A nanobody against an archaeal PhoU domain

The site on this archaeal PhoU domain-containing protein posed a problem of mixed chemistry. Its helices presented aromatic rings and small side chains among acidic and basic ones, and a largely nonpolar loop ran alongside. A binder had to cover the nonpolar surface while accommodating the charges around it. Nothing was tested at the bench, and all structures and effects on binding were computed.

The target sequence: MKSSETEIVLIADEKELKRHISKISKEMPHLNGILRDIEKVVTFSCSIAYDLEKRMREMDEKDEDSALCTRLKLARTLAYNSATSAAAIISLLAEYIKDKSAKVDGDYY

The starting nanobody: QVQLQESGGGLVQAGGSLRLSCAASGSTSSAAAVTWYRQAPGKQREWVATMFMLDKKDYASSVEGRFTLSRDNAKNTVYLQMNSLKPEDTAVYYCNLRKGNNEYWGQGTQVTVSS

Backbone model:
Amino acid sequence: MKSSETEIVLIADEKELKRHISKISKEMPHLNGILRDIEKVVTFSCSIAYDLEKRMREMDEKDEDSALCTRLKLARTLAYNSATSAAAIISLLAEYIKDKSAKVDGDYY
Amino acid sequence: QVQLQESGGGLVQAGGSLRLSCAASGSTSSAAAVTWYRQAPGKQREWVATMFMLDKKDYASSVEGRFTLSRDNAKNTVYLQMNSLKPEDTAVYYCNLRKGNNEYWGQGTQVTVSS
Repeated sequence: MKSSETEIVLIADEKELKRHISKISKEMPHLNGILRDIEKVVTFSCSIAYDLEKRMREMDEKDEDSALCTRLKLARTLAYNSATSAAAIISLLAEYIKDKSAKVDGDYY
Repeated sequence: QVQLQESGGGLVQAGGSLRLSCAASGSTSSAAAVTWYRQAPGKQREWVATMFMLDKKDYASSVEGRFTLSRDNAKNTVYLQMNSLKPEDTAVYYCNLRKGNNEYWGQGTQVTVSS
């Protein structure tokens, strides 16, 4: 029953990612090193998946090694899963900041 | 489960424009890519364009420069802006969403370009 946590990754573009990180960085400056590392994981993992997707399309158009294509599909999926997992960290921190700003009494849980 | 709903198709004269929408509902967090395909009668389904996380975009050579992908985060919707439409763009357009190991498909929207 924790559907809100599974739906907290809403990173649509690079500007939105940077905007969320900037907001967290202002509220929690001691996390800047971690935030920078998380941003790198998201961007590098997306880039890997993007490059794999283009490479696989080129293979499909010519001659394909089906065993290699299958492995590249798995690698692409793993790269995107890494990116979405790292982006979820940003969403958790953003939700905490939103909850902190809205709180009057303390605990929500 | 994810549900996809395409919209925005219709009849348009050559040279005209249409904007297709692919609206996603359900558990869409972790979605990695949204892809547009099209299928004309009697033809194989053709890849058109893919929107990835962080606005990475890729287009088929037949549509590059004429079609543009965009995203509205608040609505969980990906758009395909189709400009300078040609009769050969006539097809049913489908959106596909990849999340984890799963793919989800919409029902399609008809685009007809008259000469």

Residues were numbered sequentially along each chain, with no antibody numbering scheme. At the start, the binder's CDR2 loop made most of the contact: F52 lay against the target's Y50, E53 and Y80, M53 against C46, A83 and T84, and L54 against L17, V42 and C46. Each round altered the template, the best design up to that point, and was compared with it.

The first round, S30R in CDR1, left predicted binding about the same. The serine had only grazed the target's T84. The arginine formed a hydrogen bond to the target's S91, and the binder's T28 met the target's I8. An exposed hydrogen bond competes with water, which may explain the lack of benefit. The template was unchanged.

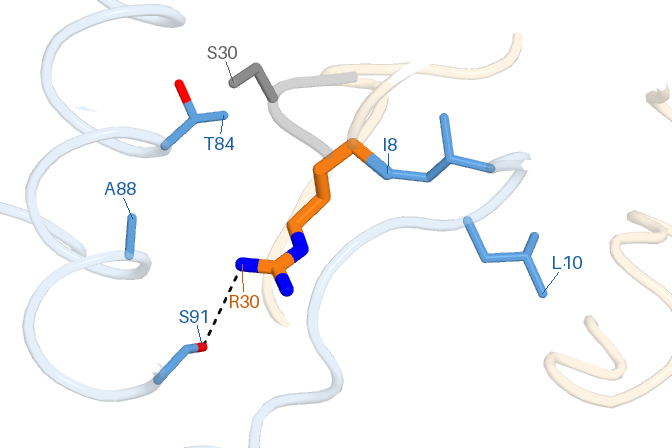
S30R, with the old side chain in gray, the new one in orange, and target residues including I8, T84 and S91 in blue. Only one of the repeated predictions is pictured each time, with dashes for its possible hydrogen bonds; the text goes by what most predictions agree on, which may be fewer bonds.

With D58I in CDR2, predicted binding was stronger. The aspartate had touched the target's K54 and formed a salt bridge with its R57. Isoleucine gave up that bridge and settled against the target's Y50, E53 and K54. Covering a ring and the hydrocarbon stems of charged side chains was apparently worth more than the ion pair. This design became the template.

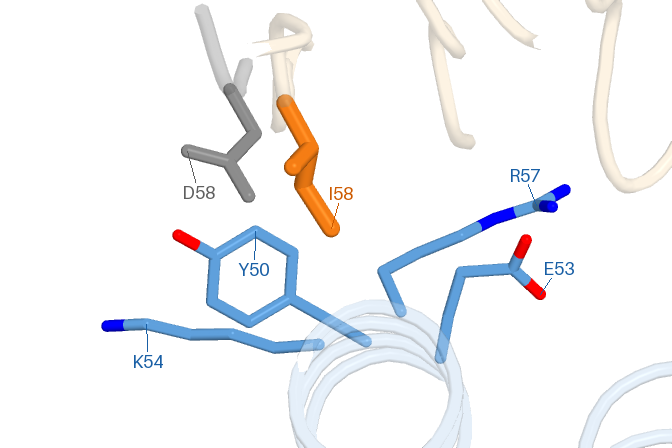
D58I beside the target's Y50, E53, K54 and R57.

F52H, also in CDR2, came out level in the prediction. Histidine kept the phenylalanine's contacts with the target's A49, Y50, E53 and Y80 and added hydrogen bonds to E53 and Y80. The binder's T50 also bonded to that glutamate, while its R71 lost a salt bridge to the target's E16 and its K56 left the target's C46. The new bonds may only have repaid these losses and the cost of burying a polar ring. Phenylalanine stayed.

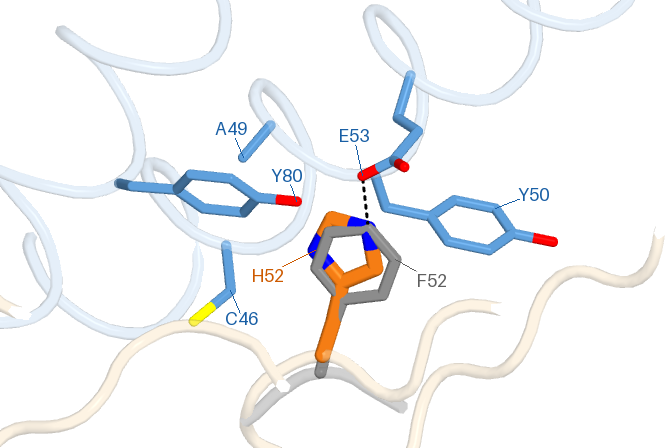
F52H among the target's A49, Y50, E53 and Y80.

The CDR2 replacement K56G came out far behind in the prediction and was dropped. The lysine had rested against the target's C46 and Y50, and with glycine the complex could not be modelled reliably. Lysine's long methylene chain makes a good partner for an aromatic face, and losing it probably removed an important support.

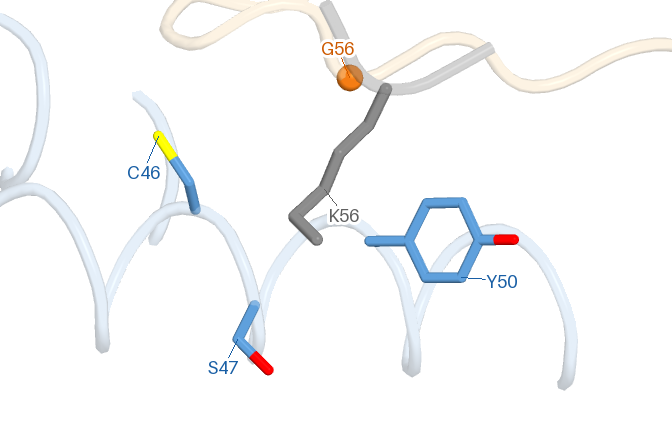
K56G near the target's C46, S47 and Y50.

Predicted binding hardly moved with S29F in CDR1. The serine had brushed the target's I8, and the phenylalanine found no consistent partner. The binder's A32 lost contact with the target's Y80, and its R71 lost the bridge to E16. The ring seemed to have nothing to cover, and it was not retained.

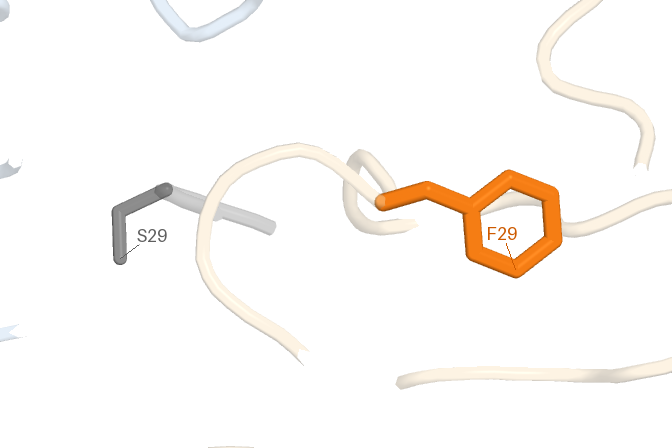
S29F, with the old binder laid onto the new pose and no target residue close enough to draw.

The next round, S30G/F52M/K57I across CDR1 and CDR2, came out ahead in the prediction. Glycine kept only the serine's faint contact with the target's T84, losing that with V9. Methionine held the target's Y50 and Y80 but not A49 or E53, and isoleucine skimmed Y50 as the lysine had. Elsewhere, the binder's T28 and L97 gained contact with the target's L10, while its R71 lost the E16 bridge. A closer fit to the target's nonpolar loop may have helped, but no single replacement could be credited. All three entered the template.

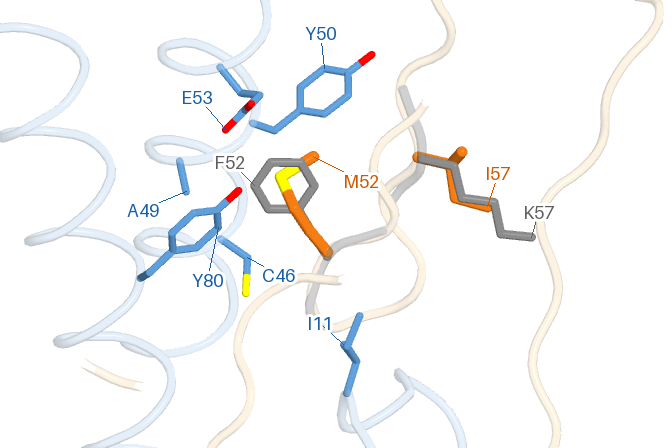
F52M and K57I with the target's A49, Y50, E53 and Y80.

Predicted binding was much weaker with M52F/M53L/D55S, all in CDR2. The restored phenylalanine regained the target's E53. Leucine kept the methionine's contacts with the target's I11 and A83 but lost C46 and T84. Serine touched the target's D13, where the aspartate had placed like charges together, and the binder's R98 approached the similarly charged R57 of the target. Phenylalanine had been tolerated earlier, so suspicion fell on the other replacements, though neither was isolated. The set was discarded.

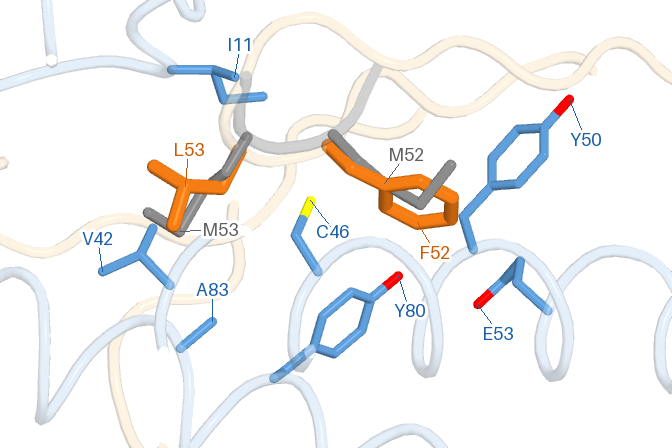
M53L and M52F near the target's I11, C46, Y50, Y80 and A83.

A31Q in CDR1 made predicted binding stronger. The alanine had touched the target's L10, whereas the longer glutamine lay against T84. The binder's A32 exchanged its packing against the target's Y80 for a backbone hydrogen bond to it, T28 moved from the target's L10 to I8, and M52 reached the target's A49, although M53 lost I11. The gain may have come from this reseating of CDR1 as much as from the glutamine itself. The replacement was carried forward.

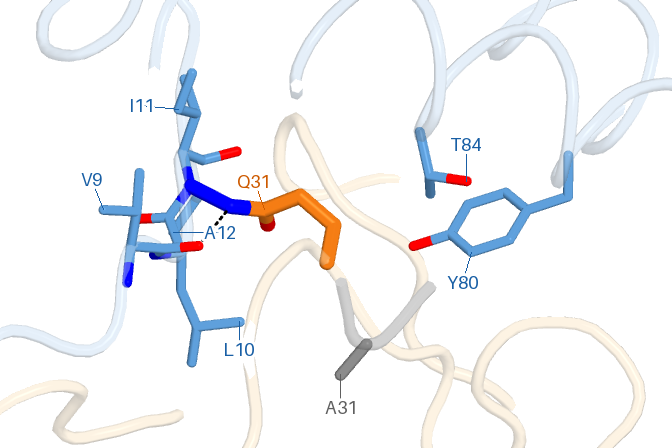
A31Q with the target's L10, Y80 and T84.

L54N in CDR2 fell far behind in the prediction. The leucine had lain against the target's E14 and C46, its backbone hydrogen-bonded to that of the target's A12. Asparagine yielded no trustworthy pose. Though similar in size, it is polar, and it probably could not reproduce leucine's nonpolar fit. The template stood.

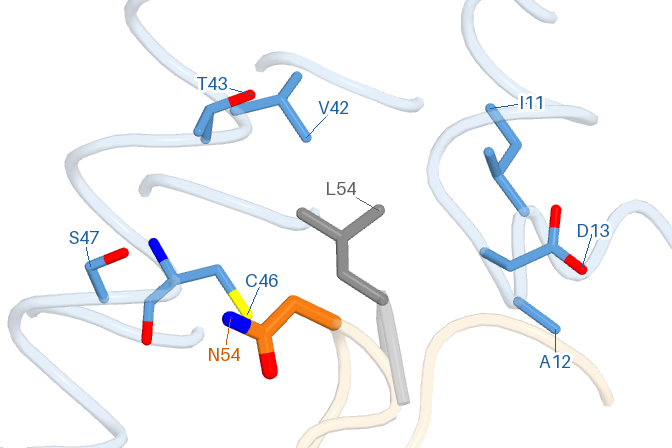
L54N laid onto the earlier design's pose, near the target's A12, V42 and C46.

With L54I at the same position, predicted binding was much weaker. Isoleucine preserved the backbone bond and the contacts with the target's E14 and C46, and added V42 and T43. The binder's R71 gained a hydrogen bond to the target's A12 backbone, while its M52 lost the target's R76. These contacts did not explain so large a decline. Branching next to the backbone may have strained the loop, suggesting that shape mattered as well as hydrophobicity. Leucine remained.

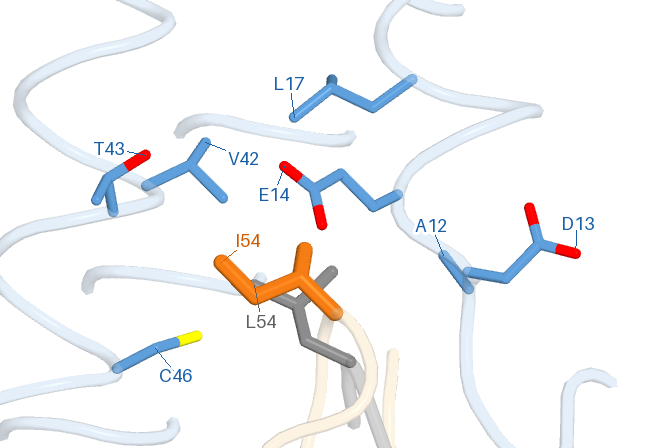
L54I among the target's A12, E14, V42, T43 and C46.

K56V in CDR2 left predicted binding far weaker and was set aside. The lysine had lain along the target's Y50, and the valine variant had no dependable pose. Together with the glycine result, this suggested that a short nonpolar group could not substitute for lysine's reach or charge.

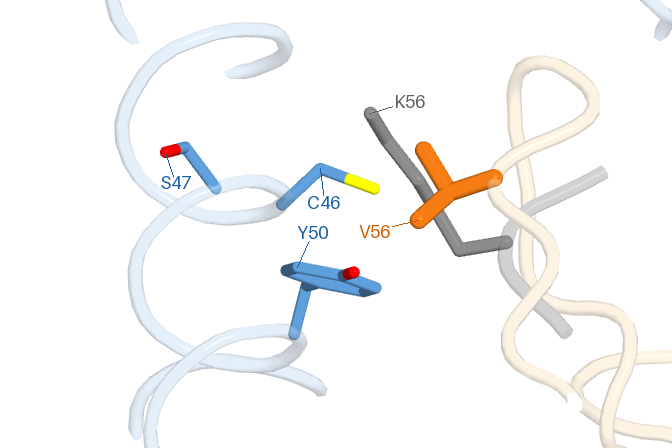
K56V beside the target's C46, S47 and Y50.

G26V in CDR1 came out behind in the prediction. The glycine had lightly touched the target's I8, and valine made no lasting contact. The binder's L54 gained the target's T43, but T28 lost I8 and R71 lost a salt bridge with the target's D13. Valine may have restricted a backbone shape that glycine allowed, so glycine was kept.

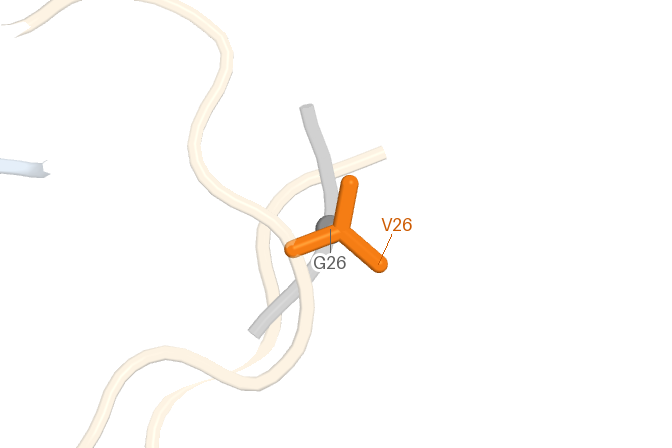
G26V, with no target residue near enough to be shown.

The replacement L54H in CDR2 came out well behind in the prediction, by a large margin. Where leucine had supplied the backbone bond to the target's A12 and covered E14 and C46, histidine gave no credible complex. A flat, polar ring presumably matched neither the shape nor the chemistry required. The template was left as it was.

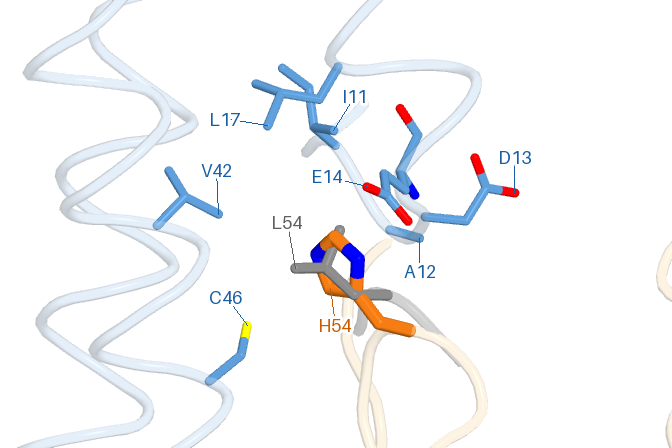
L54H near the target's A12, E14, L17, V42 and C46.

For M53I in CDR2, predicted binding was weaker. Both residues made a backbone hydrogen bond to the target's Y80 and lay against Y80, A83 and T84. The binder's L54 and K56 even gained the target's T43 and C46, respectively, so the contacts offered no explanation. Methionine's flexible, unbranched chain may simply have fitted better, and it stayed.

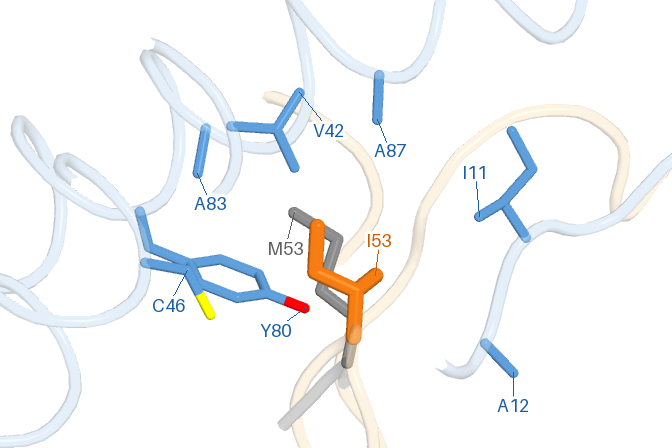
M53I against the target's Y80 and A83.

D55V in CDR2 made predicted binding much weaker. The aspartate had sat close to the target's D13, an apparent repulsion, yet the valine variant could not be placed with confidence. The contacts did not account for this. Aspartate often stabilizes tight turns that valine suits poorly, so its role may have been structural. It was retained.

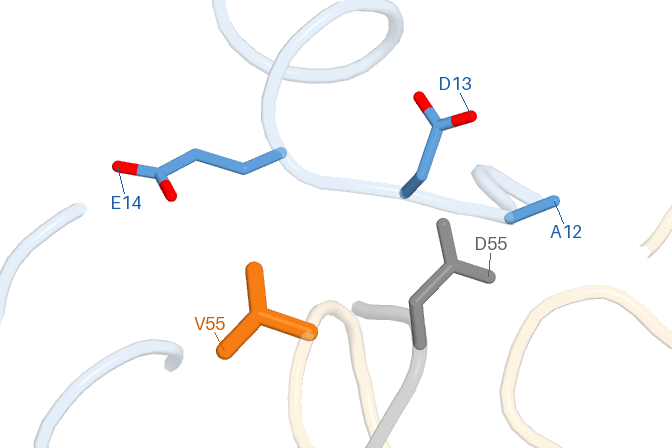
D55V next to the target's A12, D13 and E14.

G26R/L54N/K56R, spanning CDR1 and CDR2, came out far behind in the prediction and was not adopted. The original residues had grazed the target's I8, engaged A12, E14 and C46, and covered Y50, respectively. No reliable pose emerged. L54N alone had produced the same result, so little could be learned about either arginine.

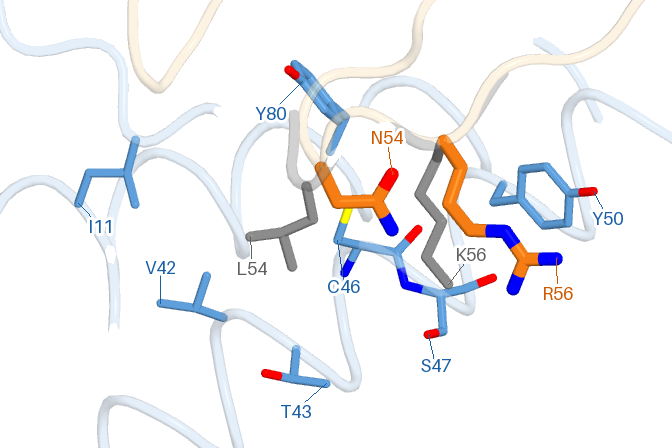
L54N and K56R laid onto the earlier design's pose, near the target's V42, C46 and Y50.

The best design overall carried S30G/A31Q/F52M/K57I/D58I. It came out far ahead of the starting nanobody in the prediction, with an interface modelled at moderate confidence.

Its sequence: QVQLQESGGGLVQAGGSLRLSCAASGSTSGQAAVTWYRQAPGKQREWVATMMMLDKIIYASSVEGRFTLSRDNAKNTVYLQMNSLKPEDTAVYYCNLRKGNNEYWGQGTQVTVSS

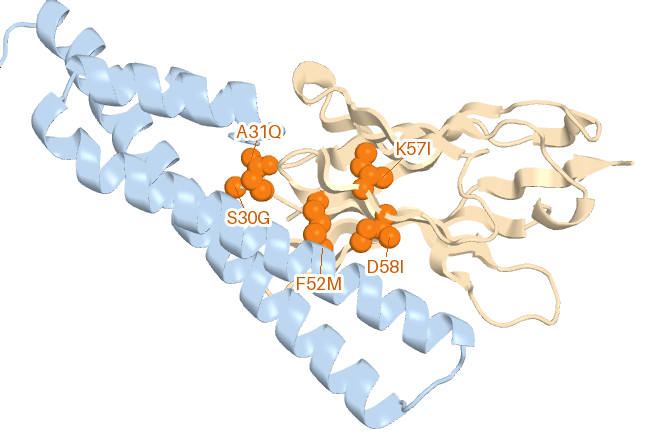
The whole final complex, with the target in pale blue, the binder in pale orange, and side chains that differ from the start as orange spheres.

For this target, the predictions favored a binder anchored by CDR2, with well-fitted hydrocarbon over the helices. That meant methionine at binder position 53 against the target's Y80, A83 and T84, leucine at 54 against E14 and C46, a long lysine at 56 along Y50, and isoleucine at 58 over Y50, E53 and K54. Aspartate was preferred at 55 despite its acidic neighbor, while 52, between the target's tyrosines, accepted methionine or a ring. In CDR1, the predictions favored glutamine at 31 against the target's T84 and glycine at 26. They gave no reward for added bulk at 29 or 30, and they argued against shortening 56, putting valine at 55, making 54 polar, or placing isoleucine at 53 or 54.